# Designing a nanobody against a cupin domain

The target is a cupin domain-containing protein from Alphaproteobacteria.

Target sequence: MAKVIRVSDKSDIQEAPGLDAVAELGIEYGVLAEMPARGLSFAKGRVPSGGTVPMHAGPGDYALFVTAGSGFLTLYNAEGAETDRLRYAPGDLILFPPNSQHGWINDAETDFEWFGVDIAAG

Starting nanobody, numbered sequentially along the chain: QVQLVESGGGLVQAGGSLRLSCAASGFTVGEYVMAWYRQAPGKEREWVAAILDPNGNIKYADSVKGRFTISRDNAKNTVYLQMNSLKPEDTAVYYCYVLIGRRYWGQGTQVTVSA

Modelled complex:
């Protein structure tokens, strides 16, 4: 049966039991849906106003659609030094190939929010 | 299947040390964000330490910085938490964790620090 999940409603992150702060990254994160047989996980995330997210990476592809807020995507070289800052804004689609080391700077007075699809490695 | 099995917990006097191990299967340690969390009785689970990328970018919670060391051994597919200068407030169940699209947890290992 078809299901409607409201991504942009901030209350949806707080509706999921076990939705937690991911303190090591400084984000709030909640899984919206999964299709495990296809290697797909659908989630929404939030970085509070003034927050930063340190350099991190994962081995899968990740597609991120910005639903609210403006700020910077930070990019890094192999030595872990920041090389670029790319502005993001609502409506942007950001694609992360495997092992894309990145972080975030939310320098705005509003939250940075996104919808994302994690595509399992393999 | 993703599995995390913690070991190395126990009873120790304040000022002592313990080393926790987290044996992983179903994924390659070193490719993912991995962390240790802990939960004391009556409290919410709190973050302790993390390895954030394949290059070994590491962060600690302020309460354990300088006393705890997270490390990994990729050949054994295992993550460690070396806990030194233990205090009674470090008493908790310690959980290993990996972030793979979602968060996966081990069963936990009890650490008890007596005064």
């Amino acid at each position: 049966m078809a299901k409607v999940i409201r991504v942009s409603d901030k209350s949806d992150i707080q509706e999921a039991p076990g939705l937690d702060a991911v303190a090591e990254l400084g984000i709030e994160y909640g899984v919206l849906a999964e299709m495990p047989a296809r290697g797909l996980s659908f989630a929404k995330g939030r970085v509070p106003s003034g927050g930063t997210v340190p350099m991190h990476a994962g081995p899968g592809d990740y597609a991120l659609f910005v639903t609210a807020g403006s700020g910077f995507l930070t990019l890094y070289n192999a030595e872990g030094a920041e090389t670029d800052r790319l502005r993001y804004a609502p409506g942007d689609l950001i694609l992360f190939p495997p092992n894309s080391q990145h972080g975030w700077i939310n320098d705005a007075e509003t939250d940075f929010e996104w919808f994302g699809v994690d595509i399992a490695a393999g | 299947q993703v599995q995390l099995v913690e070991s190395g917990g126990g009873l120790v006097q304040a000022g002592g040390s313990l080393r926790l191990s987290c044996a992983a299967s179903g994924f390659t340690v070193g490719e993912y964000v991995m962390a240790w969390y802990r939960q004391a009785p009556g409290k919410e689970r709190e973050w302790v330490a993390a390895i954030l990328d394949p290059n070994g970018n590491i962060k600690y919670a302020d309460s354990v910085k300088g006393r705890f060391t997270i490390s990994r051994d990729n050949a054994k597919n295992t993550v460690y938490l070396q806990m030194n200068s233990l205090k009674p407030e470090d008493t908790a169940v310690y959980y290993c964790y990996v972030l793979i699209g979602r968060r996966y947890w081990g069963q936990g290992t009890q650490v008890t620090v007596s005064a």

Every structure and binding outcome here is a prediction from modeling, not a measurement.

## 1. D53E

The D53E variant looks like neither a better nor a worse binder than its parent in the prediction. In CDR2, D53 rests against target H56 and hydrogen-bonds to target Q101. The longer glutamate gives up both and takes over a backbone hydrogen bond to target A57 from binder L52. The trade seems to even out, and the parent stays.

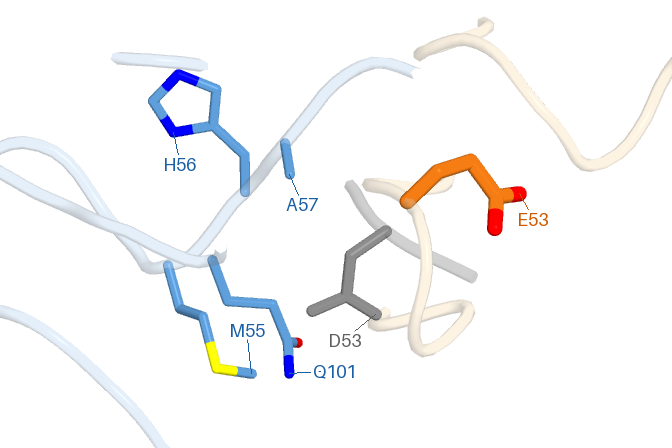
D53E near target H56, A57 and Q101, with the old side chain gray, the new one orange and target residues blue. Dashes in these pictures mark polar contacts in a single prediction; the text goes by what most predictions agree on, which may be fewer bonds.

## 2. R102S

My read on R102S is a large predicted loss in affinity. R102, in CDR3, forms a salt bridge with target E34, which a short, neutral serine cannot reproduce. The variant has no reliable modeled pose, so the cause is uncertain, but this parent may depend on that charge pair.

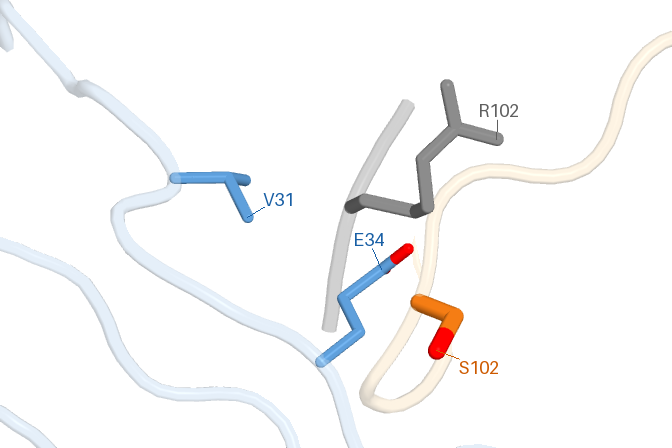
R102S beside target V31 and E34.

## 3. V33L, K59R and I100R

With V33L, K59R and I100R in place, the binder plausibly binds better, according to the model. In CDR1, V33 only grazes the target, while the longer leucine reaches target E24 and L25. In CDR2, arginine settles against target P54, which the lysine hardly met. R100, in CDR3, finds no lasting partner, though neighboring G101 gains a backbone hydrogen bond to target S41.

Snugger packing could explain the gain, but no substitution can take the credit alone. This design becomes the parent.

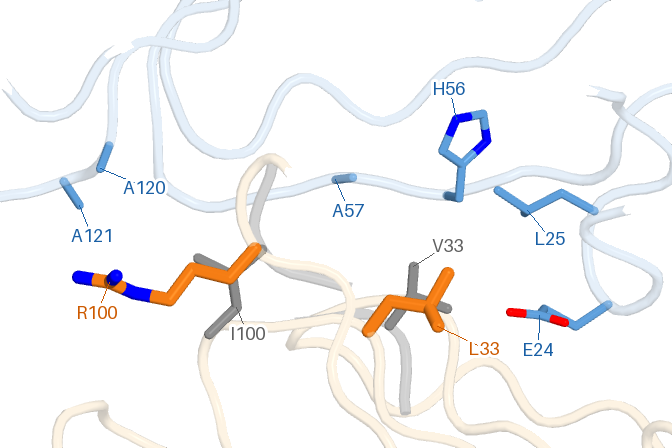
V33L and I100R with target E24, L25, H56, A57, A120 and A121.

## 4. N57F, R100K and G101D

The binder bearing N57F, R100K and G101D is predicted to underperform the parent by a wide margin. It yields no trustworthy pose. Phenylalanine cannot make the hydrogen bond from N57, in CDR2, to the backbone of target M55. Aspartate at 101 would bring negative charge close to target D118. Either seems a likelier cause than the mild change at 100.

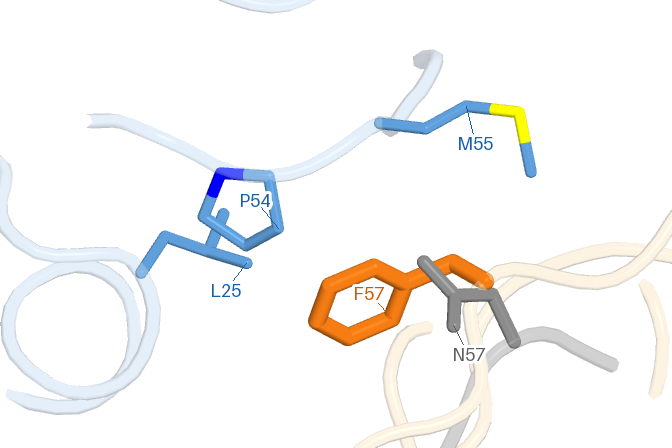
N57F near target L25, P54 and M55.

## 5. D53G, R59K and G101R

The combination of D53G, R59K and G101R classifies as affinity-neutral in the prediction. Glycine drops the contacts of D53 with target H56 and Q101, while lysine keeps touching target P54. R101 trades backbone hydrogen bonds to target Y29, S41 and D118 for packing against target G39, S41 and D118. Gains may be masking losses, but position 101 can evidently hold a large side chain. The parent stays.

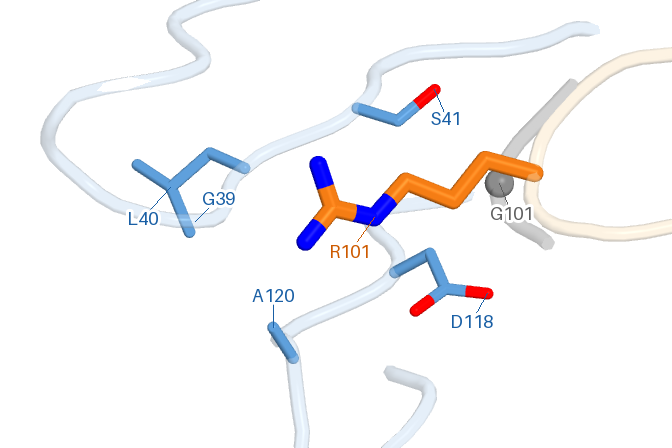
G101R among target G39, S41 and D118.

## 6. Y97K, R102S and R103K

With Y97K, R102S and R103K, all in CDR3, the predicted binding looks no better or worse than the parent's. Lysine at 97 replaces the tyrosine's hydrogen bond to target E24 with a salt bridge, and K103 preserves a hydrogen bond to the backbone of target A21.

S102 loses the bridge to target E34, yet without the collapse seen in design 2. The new charge pair may compensate, although the parent also differs. These substitutions are not kept.

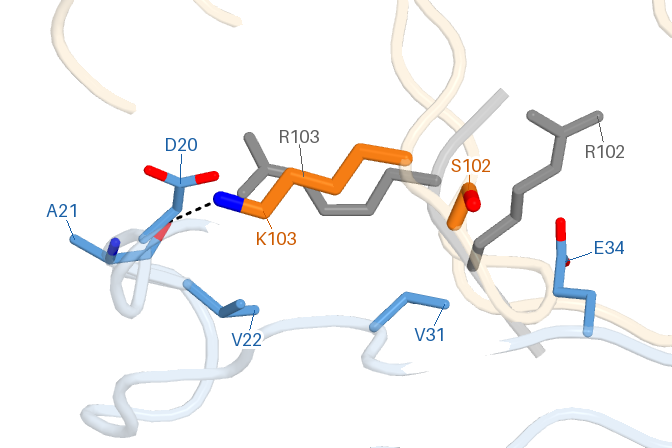
R103K and R102S with target D20, A21, V31 and E34.

## 7. L33E, Y97E and G101P

I read L33E, Y97E and G101P as a probable steep loss in modeled affinity. The model cannot place this binder with confidence. Positions 33 and 97 both face target E24, so glutamates there would probably be repelled. Proline also stiffens the backbone at 101 and removes its ability to donate a hydrogen bond.

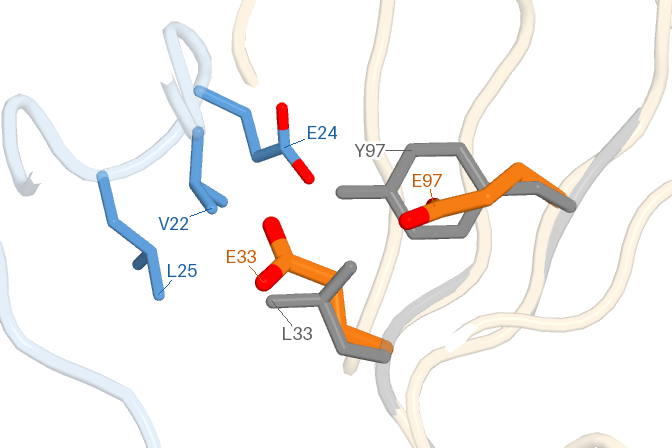
L33E and Y97E laid onto the parent's pose, near target V22, E24 and L25.

## 8. D53N

With D53N, the binder is expected to bind less well. Asparagine is about the size of aspartate but uncharged, and it hydrogen-bonds to the backbone of target A57 instead of to target Q101. Binder N55 picks up that glutamine, while binder N57 loses target M55 and binder L52 loses its contact with target E24. Since design 5 tolerates glycine here, this loop rearrangement is a likelier cause than lost charge alone.

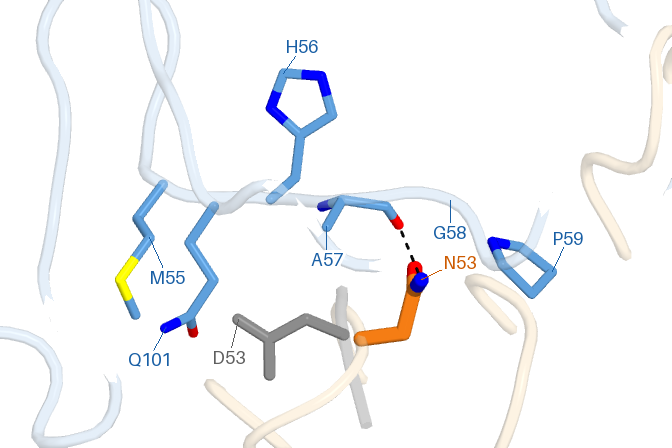
D53N near target M55, H56, A57 and Q101.

## 9. L52F, L99F and R100K

The design carrying L52F, L99F and R100K falls far short of the parent in predicted binding. No dependable pose emerges. L52, in CDR2, nestles among target E24, L25, P54 and H56, where an aromatic ring may not fit. L99 only brushes target L25 and R100 has no stable partner, though neither substitution can be ruled out.

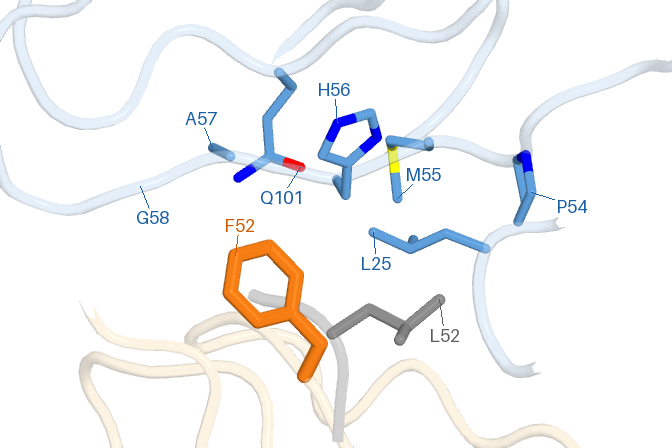
L52F near target L25, P54, H56 and A57.

## 10. L33Y

L33Y is predicted to be strongly affinity-reducing. Tyrosine touches target E24 and L25 just as leucine does, and the only loss elsewhere is the packing of binder D53 against target Q101. The contacts do not explain so large a drop, though the ring may be an awkward fit.

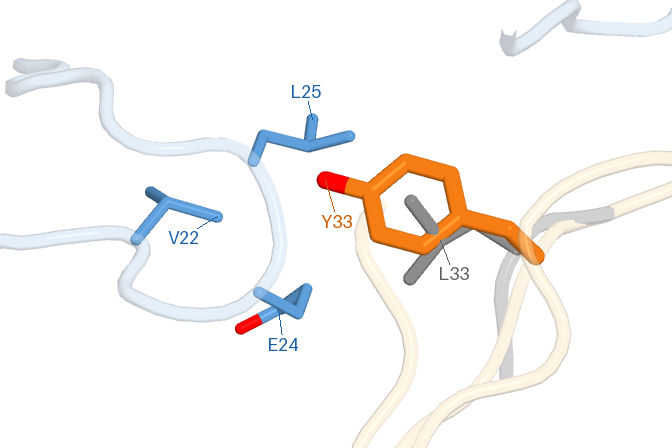
L33Y beside target V22, E24 and L25.

## 11. Y32F, D53E and Y97F

The Y32F, D53E and Y97F variant looks like a much weaker binder in the model. Its placement on the target is unresolved. Phenylalanine could in principle preserve the contact of CDR1's Y32 with target P59, but at 97 it keeps the bulk beside target E24 without the hydrogen bond. D53E was neutral in an earlier parent, and the effects cannot be separated here.

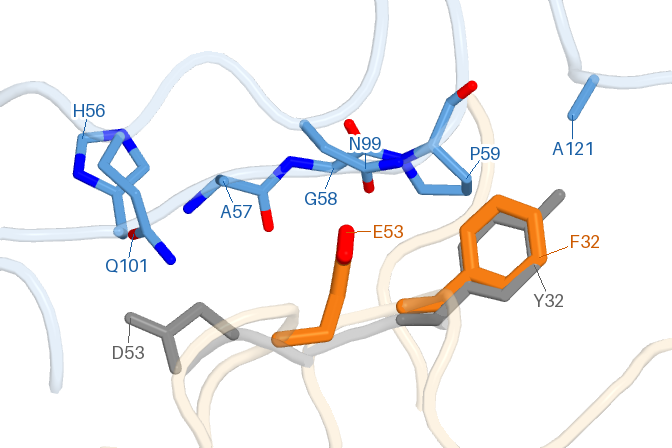
D53E and Y32F laid onto the parent's pose, near target H56, P59 and Q101.

## 12. L33I, D53F and R100F

My read on L33I, D53F and R100F is a sharp fall in predicted affinity. Isoleucine keeps target L25 but loses target E24. F53 lies against target A57 and N99 and gives up the hydrogen bond to target Q101, while F100 finds no partner. Binder E31 also loses target P59, and binder N57 loses target M55, suggesting a disturbance across both CDR1 and CDR2.

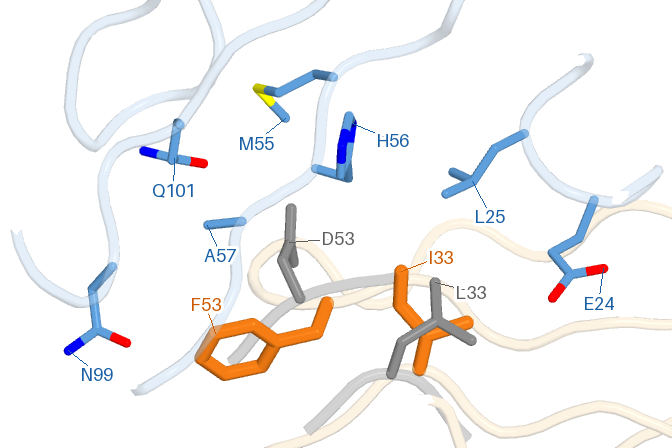
D53F and L33I with target E24, L25, A57, N99 and Q101.

## 13. R102E

With R102E in place, the binder plausibly binds far worse, going by the prediction. There is no credible pose to inspect, but the substitution replaces the salt-bridge partner of target E34 with a like charge. Repulsion probably adds to the cost of losing the bridge.

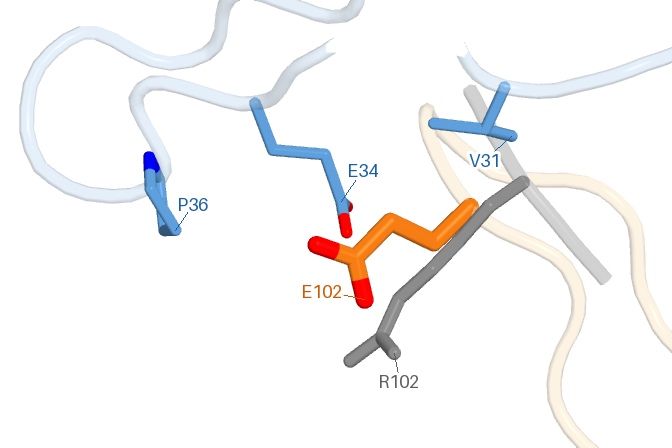
R102E laid onto the parent's pose, near target V31, E34 and P36.

## 14. R59Y

The binder bearing R59Y is computed to underperform the parent badly. The model settles on no convincing complex. Both arginine and lysine can lie against target P54, so this spot may suit a flexible, positive side chain better than a rigid ring.

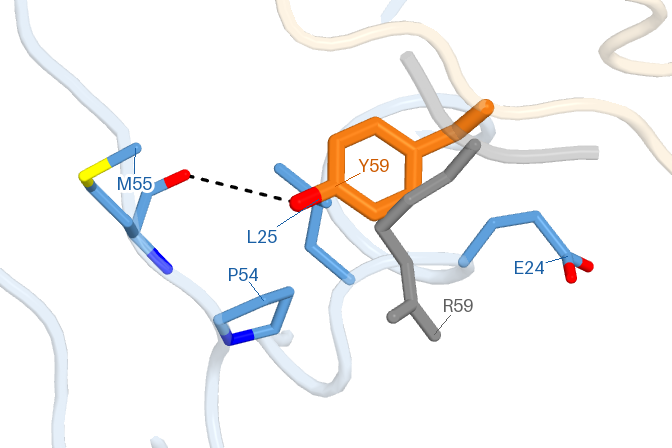
R59Y near target E24, L25 and P54.

## 15. L52P

The prediction classes L52P as severely affinity-reducing. The variant's pose is unreliable. Besides filling space between target E24, L25, P54 and H56, L52 shares a backbone hydrogen bond with target A57. Proline has less reach and no backbone NH, so it could spoil both roles.

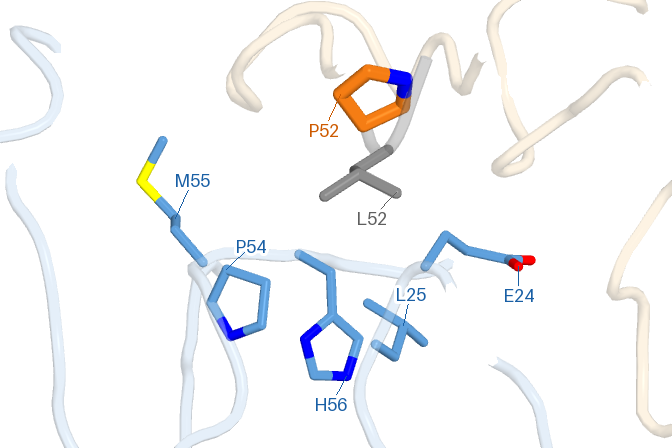
L52P near target E24, L25, P54 and H56.

## 16. L33F

The L33F variant looks like a far poorer binder than the parent in the prediction. It gives no well-defined pose. With tyrosine also faring badly, the space beside target E24 and L25 appears to suit leucine better than an aromatic ring, with or without a hydroxyl.

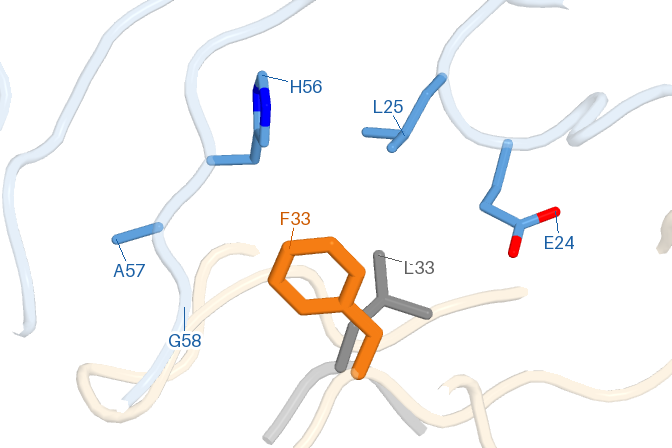
L33F near target E24, L25 and H56.

## 17. Y97A

My read on Y97A is a probable gain in predicted affinity. Alanine gives up the tyrosine's packing and hydrogen bond with target E24 and makes no lasting contact itself. Binder R103, however, leaves the backbone of target A21 and forms a salt bridge with target E24.

Removing the ring seems to make room for a charged partner, echoing the lysine in design 6. This design becomes the parent.

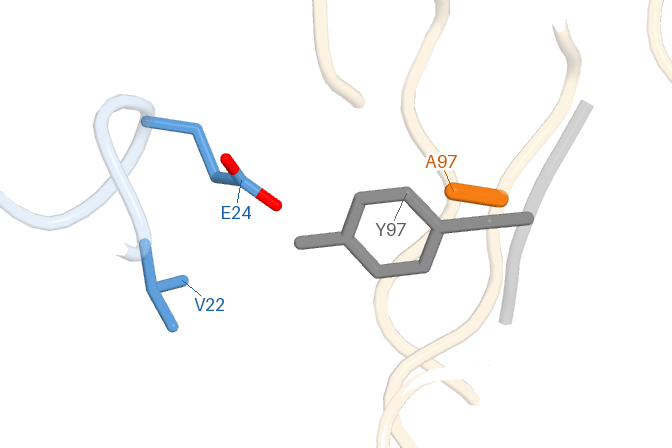
Y97A beside target V22 and E24.

## 18. N57E

With N57E, the binder is expected to bind worse. Glutamate cannot donate a hydrogen bond to the backbone of target M55 and hardly reaches that residue. Binder L52 and D53 also lose target H56, and L52 loses its bond to target A57. New hydrogen bonds, from binder N55 to target Q101 and binder R59 to the backbone of target E24, apparently do not compensate. The parent stays.

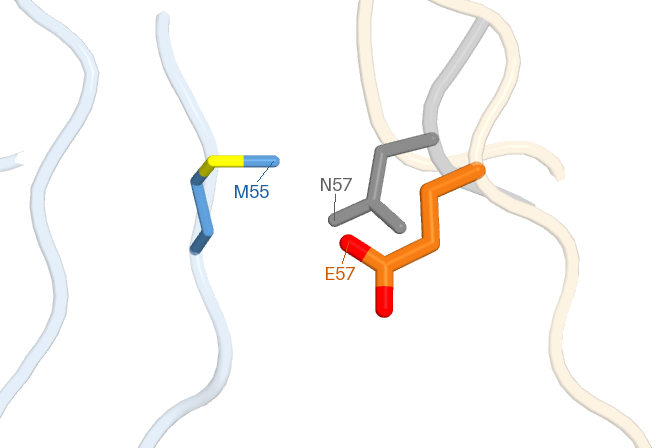
N57E beside target M55.

## The final design

The best overall is design 17, carrying V33L, K59R, Y97A and I100R. It is predicted to bind far better than the starting nanobody, with a confidently modeled interface.

Final sequence: QVQLVESGGGLVQAGGSLRLSCAASGFTVGEYLMAWYRQAPGKEREWVAAILDPNGNIRYADSVKGRFTISRDNAKNTVYLQMNSLKPEDTAVYYCAVLRGRRYWGQGTQVTVSA

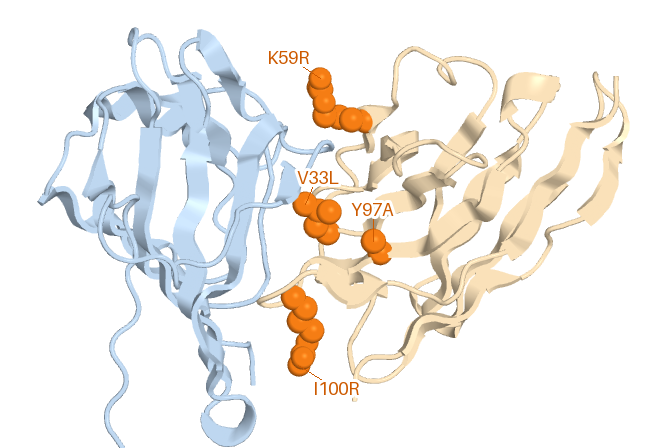
The final complex, with the target pale blue, the binder pale orange and side chains that differ from the start as orange spheres.

## What this target wants

The predictions favor a binder that surrounds target E24. Framework Y37 hydrogen-bonds to it, and binder L33, W47, A50 and L52 enclose it. A small side chain at 97 appears to let R103 add a salt bridge. Leucine is favored at 33, where aromatics fare badly, and at 52, where proline does.

Along target residues 54 to 59, the models favor a closely fitted CDR2: aspartate at 53 bonding to target Q101, asparagine at 57 bonding to the backbone of target M55, and arginine or lysine at 59 against target P54. Binder E31 and Y32 cover target P59.

In CDR3, the predictions favor arginine at 102 opposite target E34, though serine is tolerated in one combination. Glycine at 101 offers its backbone to target S41 and D118, and arginine also fits there. The models argue against glutamate at binder positions 57 and 102 and tyrosine at 59. On weaker evidence from combined substitutions, they also disfavor negative charge facing target E24 or D118.